# Side-chain swaps in a nanobody against a PTS EIIB protein

The target is a PTS EIIB type-2 domain-containing protein from Bacillota.

Target sequence: MKIACVCAMGLGSSLILRMTVETALKQLHMKDVEVEVVDTSTARGSQADIIVSSHSFCEQLSDMGVAMIEVVNYTDANYIKEQLQKILFAQ

Starting nanobody, numbered sequentially along the chain: QVQLVESGGGLVQPGGRLRLSCAASGFRIYFVDTQWYRQSPGTERELVAAIRGGGNRTDYGDSVKGRFTISRDNAKTTVYLEMNSLKPEDTATYYCSARILDEEYWGRGTQVTVSS

A model of the two together, with the target as the first chain:
């Protein structure tokens, strides 16, 4: 499974978001999950199963048909855990 | 909550084919590792086939490789096991399982009997 953190390149916030996602995955004991940081053009070719990003980037990529986690607070690991659980158990 | 229900088992002659179905509810099968196991009387359960959550990665037990195919239909929330070139040693109860957040869920099983 692949998660793409979509950020503007060169921002320290992109590394923070990746760390927050990795923290959430560790706390959920989710294994074999690849996490990457990409820009929007790279995201379209990444074959990500889940995109984690801001509202504006998630909206820009909404045509991909990929599950989205829209984030306001890039350090909120509990929110990302909740969203991952929703994705797993949603029907 | 989480349920797995197997179907499609039956009696078939050697060289025959069957398609097993695992109807899943309470979770999204696309994101979850799902497996088929089988067990004959007096033996331990053995892994038959697995499909990884996300993407299309699959794994097979050596005794079924090339004869069995695991797949999923996300719209029908169903995992399949296509069994071809069936042999008497394939006779077993077949179980669907899913691992979700360190919890392992099992179906009740479906019987496959390969006999003349």
């Amino acid at each position: 499974m692949k998660i793409a953190c979509v950020c503007a390149m060169g921002l320290g916030s992109s590394l923070i978001l990746r760390m927050t996602v990795e923290t959430a995955l560790k706390q959920l004991h989710m294994k074999d999950v690849e996490v990457e940081v990409v820009d929007t053009s790279t995201a379209r070719g990444s074959q990500a199963d889940i995109i984690v990003s801001s509202h504006s980037f998630c909206e820009q990529l909404s045509d991909m048909g990929v599950a989205m986690i829209e984030v306001v607070n890039y350090t909120d690991a509990n929110y990302i855990k909740e969203q991952l659980q929703k994705i797993l158990f949603a029907q | 909550q989480v349920q797995l229900v197997e179907s499609g088992g039956g009696l078939v002659q050697p060289g025959g084919r069957l398609r097993l179905s695992c109807a899943a509810s309470g979770f999204r099968i696309y994101f979850v590792d799902t497996q088929w196991y089988r067990q004959s009387p007096g033996t331990e359960r053995e892994l038959v086939a697995a499909i990884r959550g996300g993407g299309n990665r699959t794994d097979y037990g050596d005794s079924v490789k090339g004869r069995f195919t695991i797949s999923r239909d996300n719209a029908k929330t169903t995992v399949y096991l296509e069994m071809n070139s069936l042999k008497p040693e394939d006779t077993a109860t077949y179980y669907c399982s899913a691992r979700i957040l360190d919890e392992e869920y099992w179906g009740r099983g479906t019987q496959v009997t390969v006999s003349s």

All structures and binding effects described here are predictions, and none has been measured.

## R28N + D102G

R28N + D102G is predicted to be beneficial and becomes the parent sequence. In CDR1, N28 keeps the main-chain hydrogen bond with target L88 but gives up arginine's packing on target A90. In CDR3, G102 loses aspartate's hydrogen bond and packing with target H29. Those contacts appear dispensable, though losing them does not explain the gain.

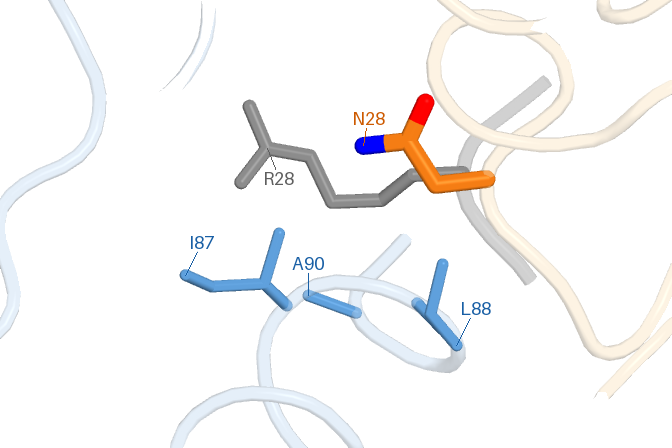
R28N beside target I87, L88 and A90, with the old side chain gray, the new one orange and target residues blue. The close-ups each come from a single predicted structure, whose polar contacts are dashed; the discussion ignores those that don't recur across predictions.

## F31Y + L101M

F31Y + L101M ranks higher, and both swaps are carried forward. Y31 in CDR1 lies against target M1, D49, I50 and I87, as phenylalanine does. M101 in CDR3 keeps target L28, L88 and F89 while exchanging M30 for Q85. A hydroxyl may suit the partly polar first site and a flexible chain the second, but neither swap can be credited alone.

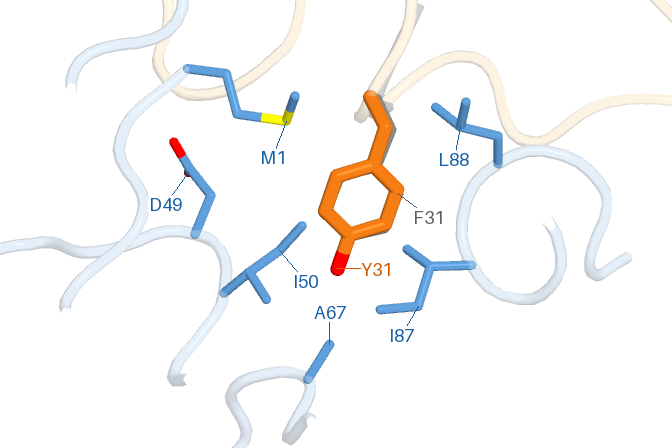
F31Y among target M1, D49, I50 and I87.

## G26A + F27M

The CDR1 pair G26A + F27M is predicted to be deleterious. F27 rests on target F89, whereas M27 only grazes it, and position 26 stays peripheral. Binder M101 also loses its packing on target F89. New contacts from binder V2, I100 and M101 do not seem to compensate, which suggests that the ring-to-ring contact matters.

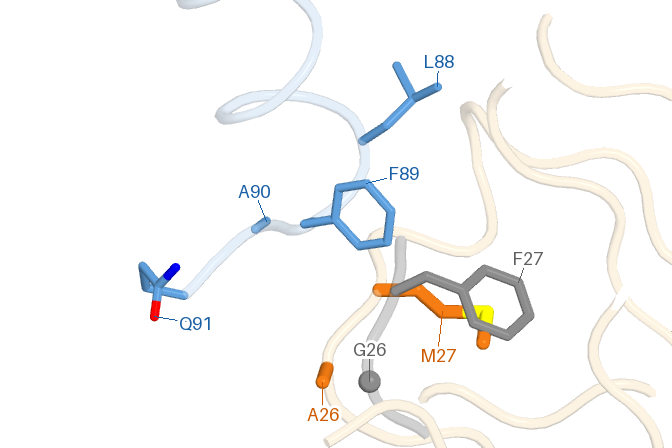
G26A + F27M near target L88, F89, A90 and Q91.

## G26F + M101Y

G26F + M101Y ranks far lower than the parent sequence. The nanobody cannot be placed reliably, so its new contacts are unknown. Rigid rings replace a glycine skimming target F89 and Q91 and a methionine fitted against target L28, Q85, L88 and F89. Crowding is plausible at either site.

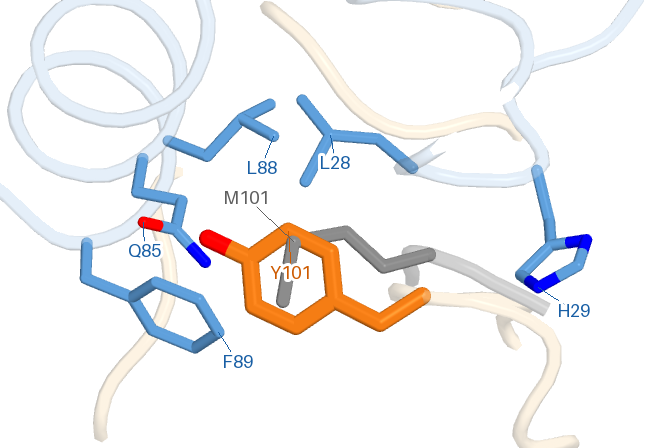
M101Y with target L28, Q85, L88 and F89.

## T34M + R52K + G55S

The predicted effect of T34M + R52K + G55S is neutral, and the parent sequence stays. In CDR2, lysine preserves arginine's salt bridge to target D32, so either positive side chain seems to serve. Binder position 34 has no lasting contact before or after. S55 loses a faint touch on target D49, while binder M101 picks up target M30.

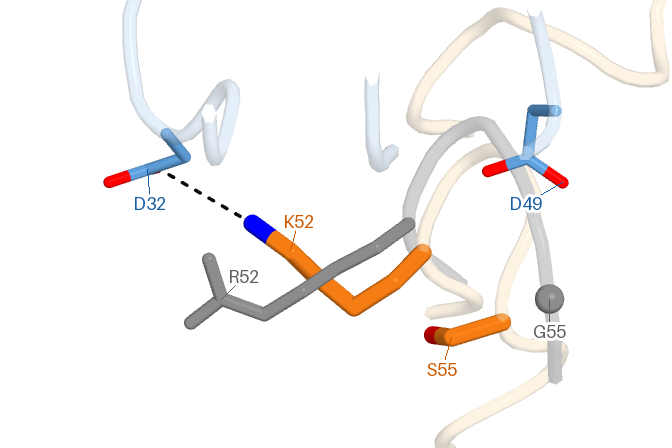
R52K + G55S with target D32 and D49.

## G54A + M101V + E104Q

G54A + M101V + E104Q is predicted to be strongly damaging. The shorter, branched V101 still reaches target L28 and F89 but no longer Q85 or L88. A54 in CDR2 presses on target D49, which glycine only brushes, and position 104 remains off the interface. Reduced CDR3 packing or the loss of a flexible glycine could be responsible.

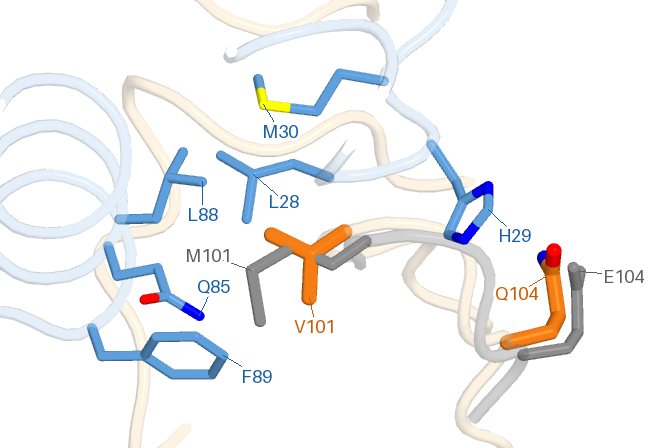
M101V + E104Q, shown with target L28, Q85, L88 and F89.

## R52K + R99E + E104Q

R52K + R99E + E104Q is predicted to be advantageous and gives the new parent sequence. K52 maintains the salt bridge with target D32, while CDR3 positions 99 and 104 make no stable target contact in either form. The contacts therefore do not explain the gain. The charge reversal R99E is the only swap not seen earlier and might act indirectly, but it is not tested alone.

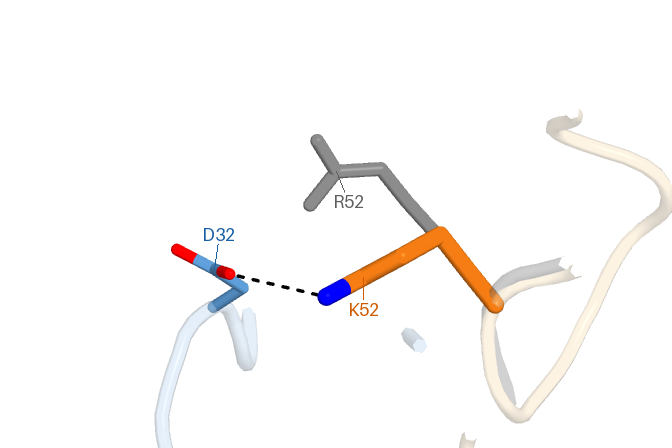
R52K opposite target D32.

## Y30G + Y31L

With Y30G + Y31L, the candidate ranks lower. Glycine removes Y30's hydrogen bond and packing with target D49. In the parent sequence, Y31 covers target M1, D49, I50 and I87 and now also hydrogen-bonds to the D49 backbone, whereas leucine reaches only target D49 and L88. Extra packing by binder V2, N28 and M101 apparently cannot replace the two tyrosines.

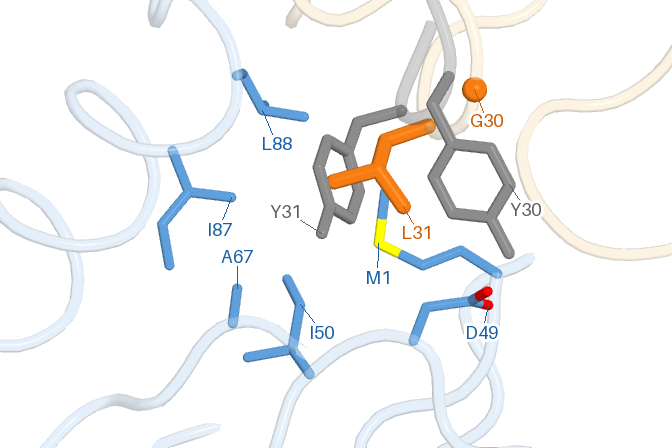
Y30G + Y31L with target M1, D49, I50, I87 and L88.

## F27Y + G53E + G102Y

F27Y + G53E + G102Y is predicted to be highly deleterious, and no dependable binding geometry emerges. Beforehand, F27 engages target F89 and Q91, G53 shares a main-chain hydrogen bond with target M1, and G102 skims target L28 and H29. Replacing two glycines with large residues may distort the loops, so this says little about F27Y itself.

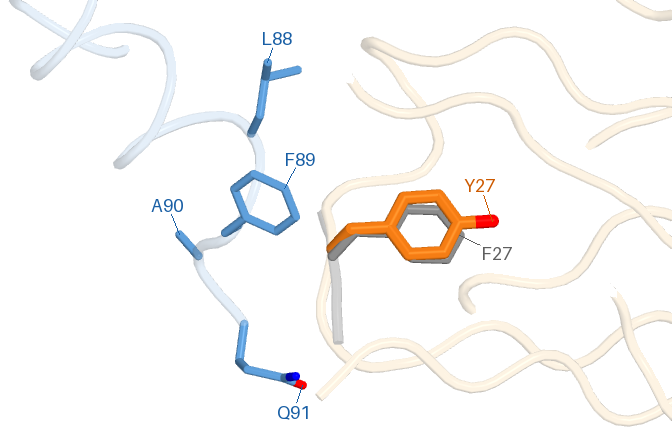
F27Y beside target L88, F89, A90 and Q91.

## F27I + Y31R

F27I + Y31R ranks much lower, with no trustworthy model of the complex. The swaps remove the ring that meets target F89 and the ring that covers target I50 and I87. Arginine could in principle pair with target D49, but its charge may sit badly among the hydrophobic neighbours.

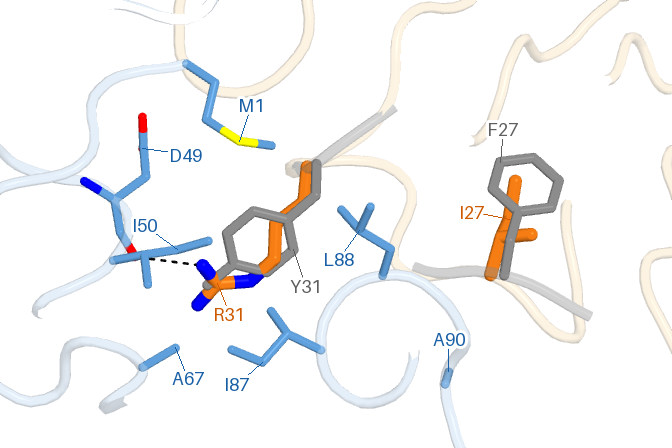
F27I + Y31R with target M1, D49, I50, I87 and A90.

## G53D + I100P

The prediction for G53D + I100P is severely damaging, and the binding pose is unresolved. In the parent sequence, G53 bonds to the backbone of target M1 and I100 leans on target F89. Aspartate adds charge and narrows the backbone's options, while proline may reshape CDR3. Either could account for the loss.

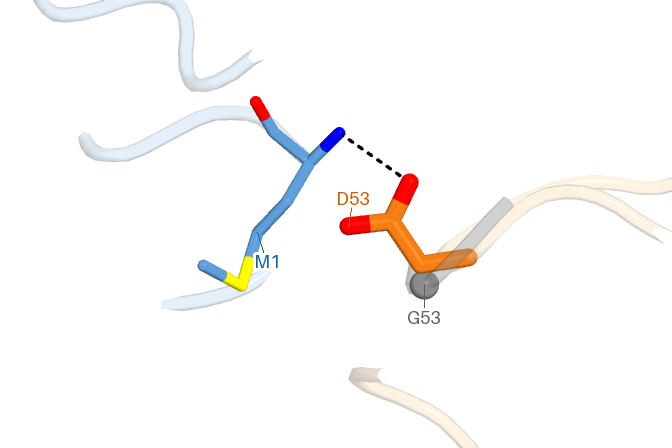
G53D next to target M1.

## Y31S + G54L

Y31S + G54L ranks far lower and yields no convincing placement. Serine is probably too small to span target M1, D49, I50 and I87 as Y31 does. Leucine adds bulk where G54 lies close to target M1 and D49, possibly with little room to spare.

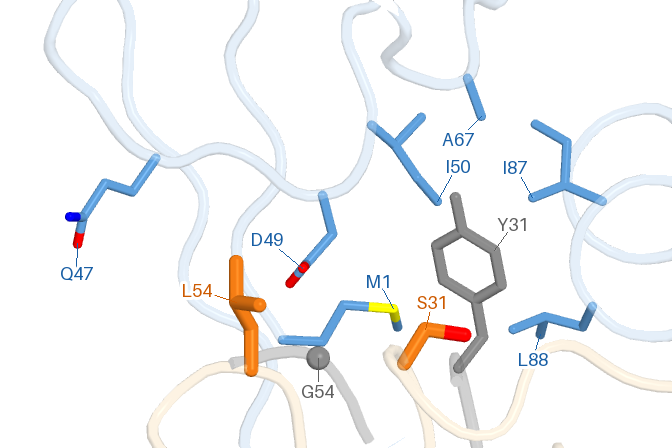
Y31S + G54L around target M1, D49, I50 and I87.

## N28L + G53R

N28L + G53R is predicted to be strongly deleterious. Both positions keep their main-chain hydrogen bonds, to target L88 and M1 respectively. The leucine adds packing on target A90, and the arginine lies against target M1 and bonds to the backbone of target K31. Binder Y31 and M101 also gain contacts. None of this explains the drop, although strain from replacing G53 would fit the other candidates that change it.

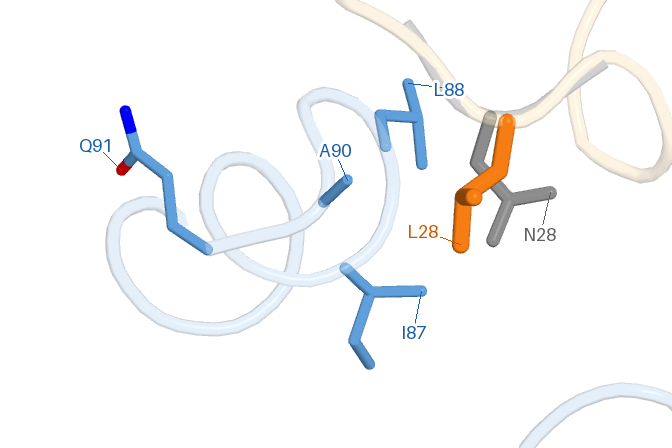
N28L with target I87, L88, A90 and Q91.

## V32N + G55S + M101A

V32N + G55S + M101A ranks lower. N32 in CDR1 turns a glancing contact with target L88 into packing and a hydrogen bond to its backbone. However, S55 loses the backbone hydrogen bond that G55 now makes to target D49, and A101 gives up methionine's packing on target L28, Q85, L88 and F89. These losses seem to outweigh the gain.

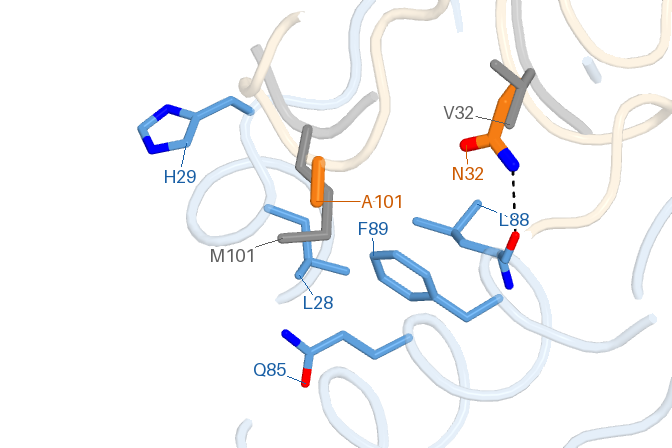
V32N + M101A with target L28, Q85, L88 and F89.

## Y31V + G55Y + M101W

Y31V + G55Y + M101W is predicted to be very damaging, leaving the interface too uncertain to read. Valine removes the ring over target I50 and I87, tyrosine replaces the glycine bonded to target D49, and tryptophan may overfill methionine's site by target L28 and F89. Their contributions cannot be separated.

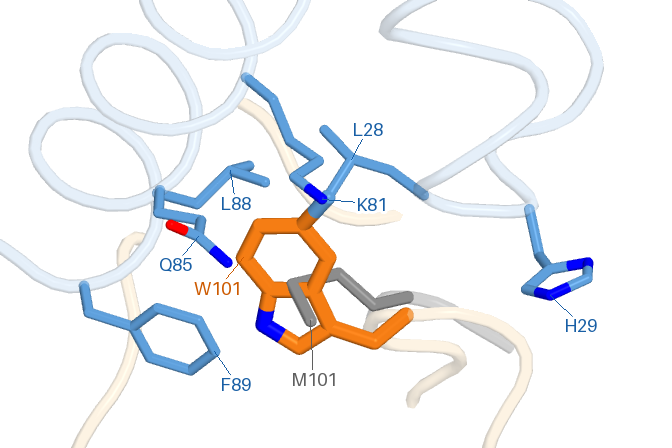
M101W against target L28, Q85, L88 and F89.

## Y31F + M101A

The pair Y31F + M101A is predicted to be deleterious. F31 retains tyrosine's packing partners but lacks its hydrogen bond to the backbone of target D49. A101 merely brushes target L28 and H29, leaving methionine's hydrophobic site largely unfilled. Either loss may matter, despite new contacts from binder N28 and I100.

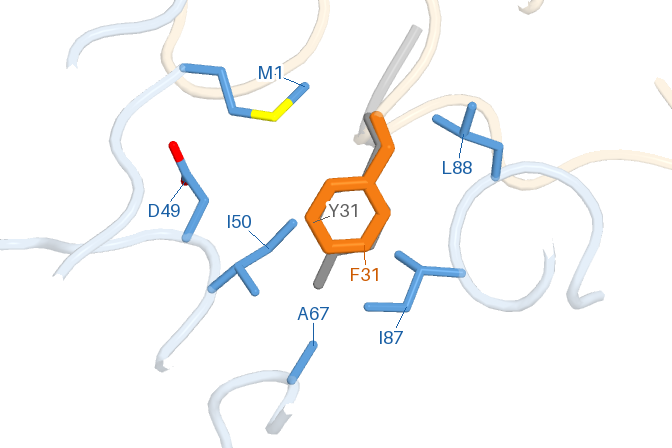
Y31F among target M1, D49, I50 and I87.

## F27K + G53E + I100P

F27K + G53E + I100P ranks far lower, without a credible docked arrangement. It replaces F27 and I100, both hydrophobic partners of target F89, along with the glycine bonded to target M1. Misplaced charge and altered loop shape are both possible causes.

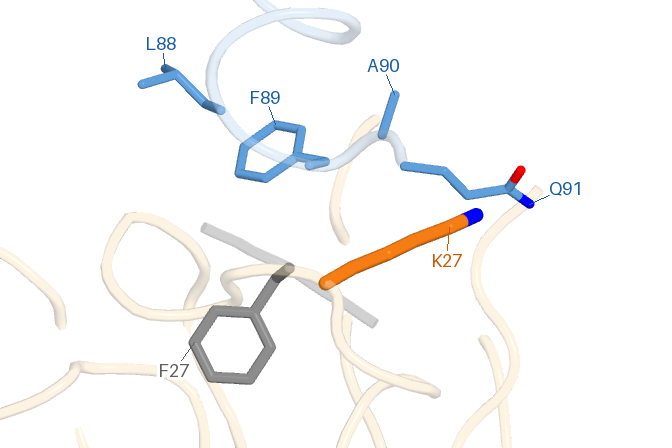
F27K near target L88, F89, A90 and Q91.

## R28N + F31Y + R52K + R99E + L101M + D102G + E104Q

The best design is the parent sequence established by R52K + R99E + E104Q, which also carries R28N + D102G and F31Y + L101M. It ranks far higher than the starting nanobody, and its interface is modelled with confidence.

Final sequence: QVQLVESGGGLVQPGGRLRLSCAASGFNIYYVDTQWYRQSPGTERELVAAIKGGGNRTDYGDSVKGRFTISRDNAKTTVYLEMNSLKPEDTATYYCSAEIMGEQYWGRGTQVTVSS

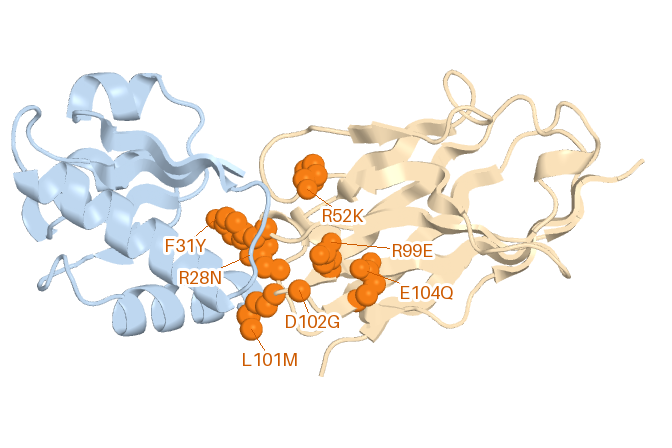
The final complex, with the target pale blue, the binder pale orange and side chains that differ from the start as orange spheres.

In CDR1, the predictions favor an aromatic ring at 31, with tyrosine both covering target M1, I50 and I87 and bonding to the D49 backbone. They also favor Y30 against target D49 and F27 against target F89. Position 28 holds target L88 through its backbone with every side chain tried.

In CDR2, they favor a positive charge at 52 for target D32 and glycine at 53 and 54, near target M1 and D49. G55 also bonds to target D49, though serine is tolerated there in one combination. In CDR3, I100 and a flexible, hydrophobic M101 suit the patch around target L28, L88 and F89, while a hydrogen bond to target H29 appears unnecessary.

The predictions disfavor non-aromatic residues at 27 or 31, charged residues at 53, proline at 100, and short or aromatic side chains at 101. These preferences are inferred from combined swaps, and added contacts alone are no sign of better predicted binding.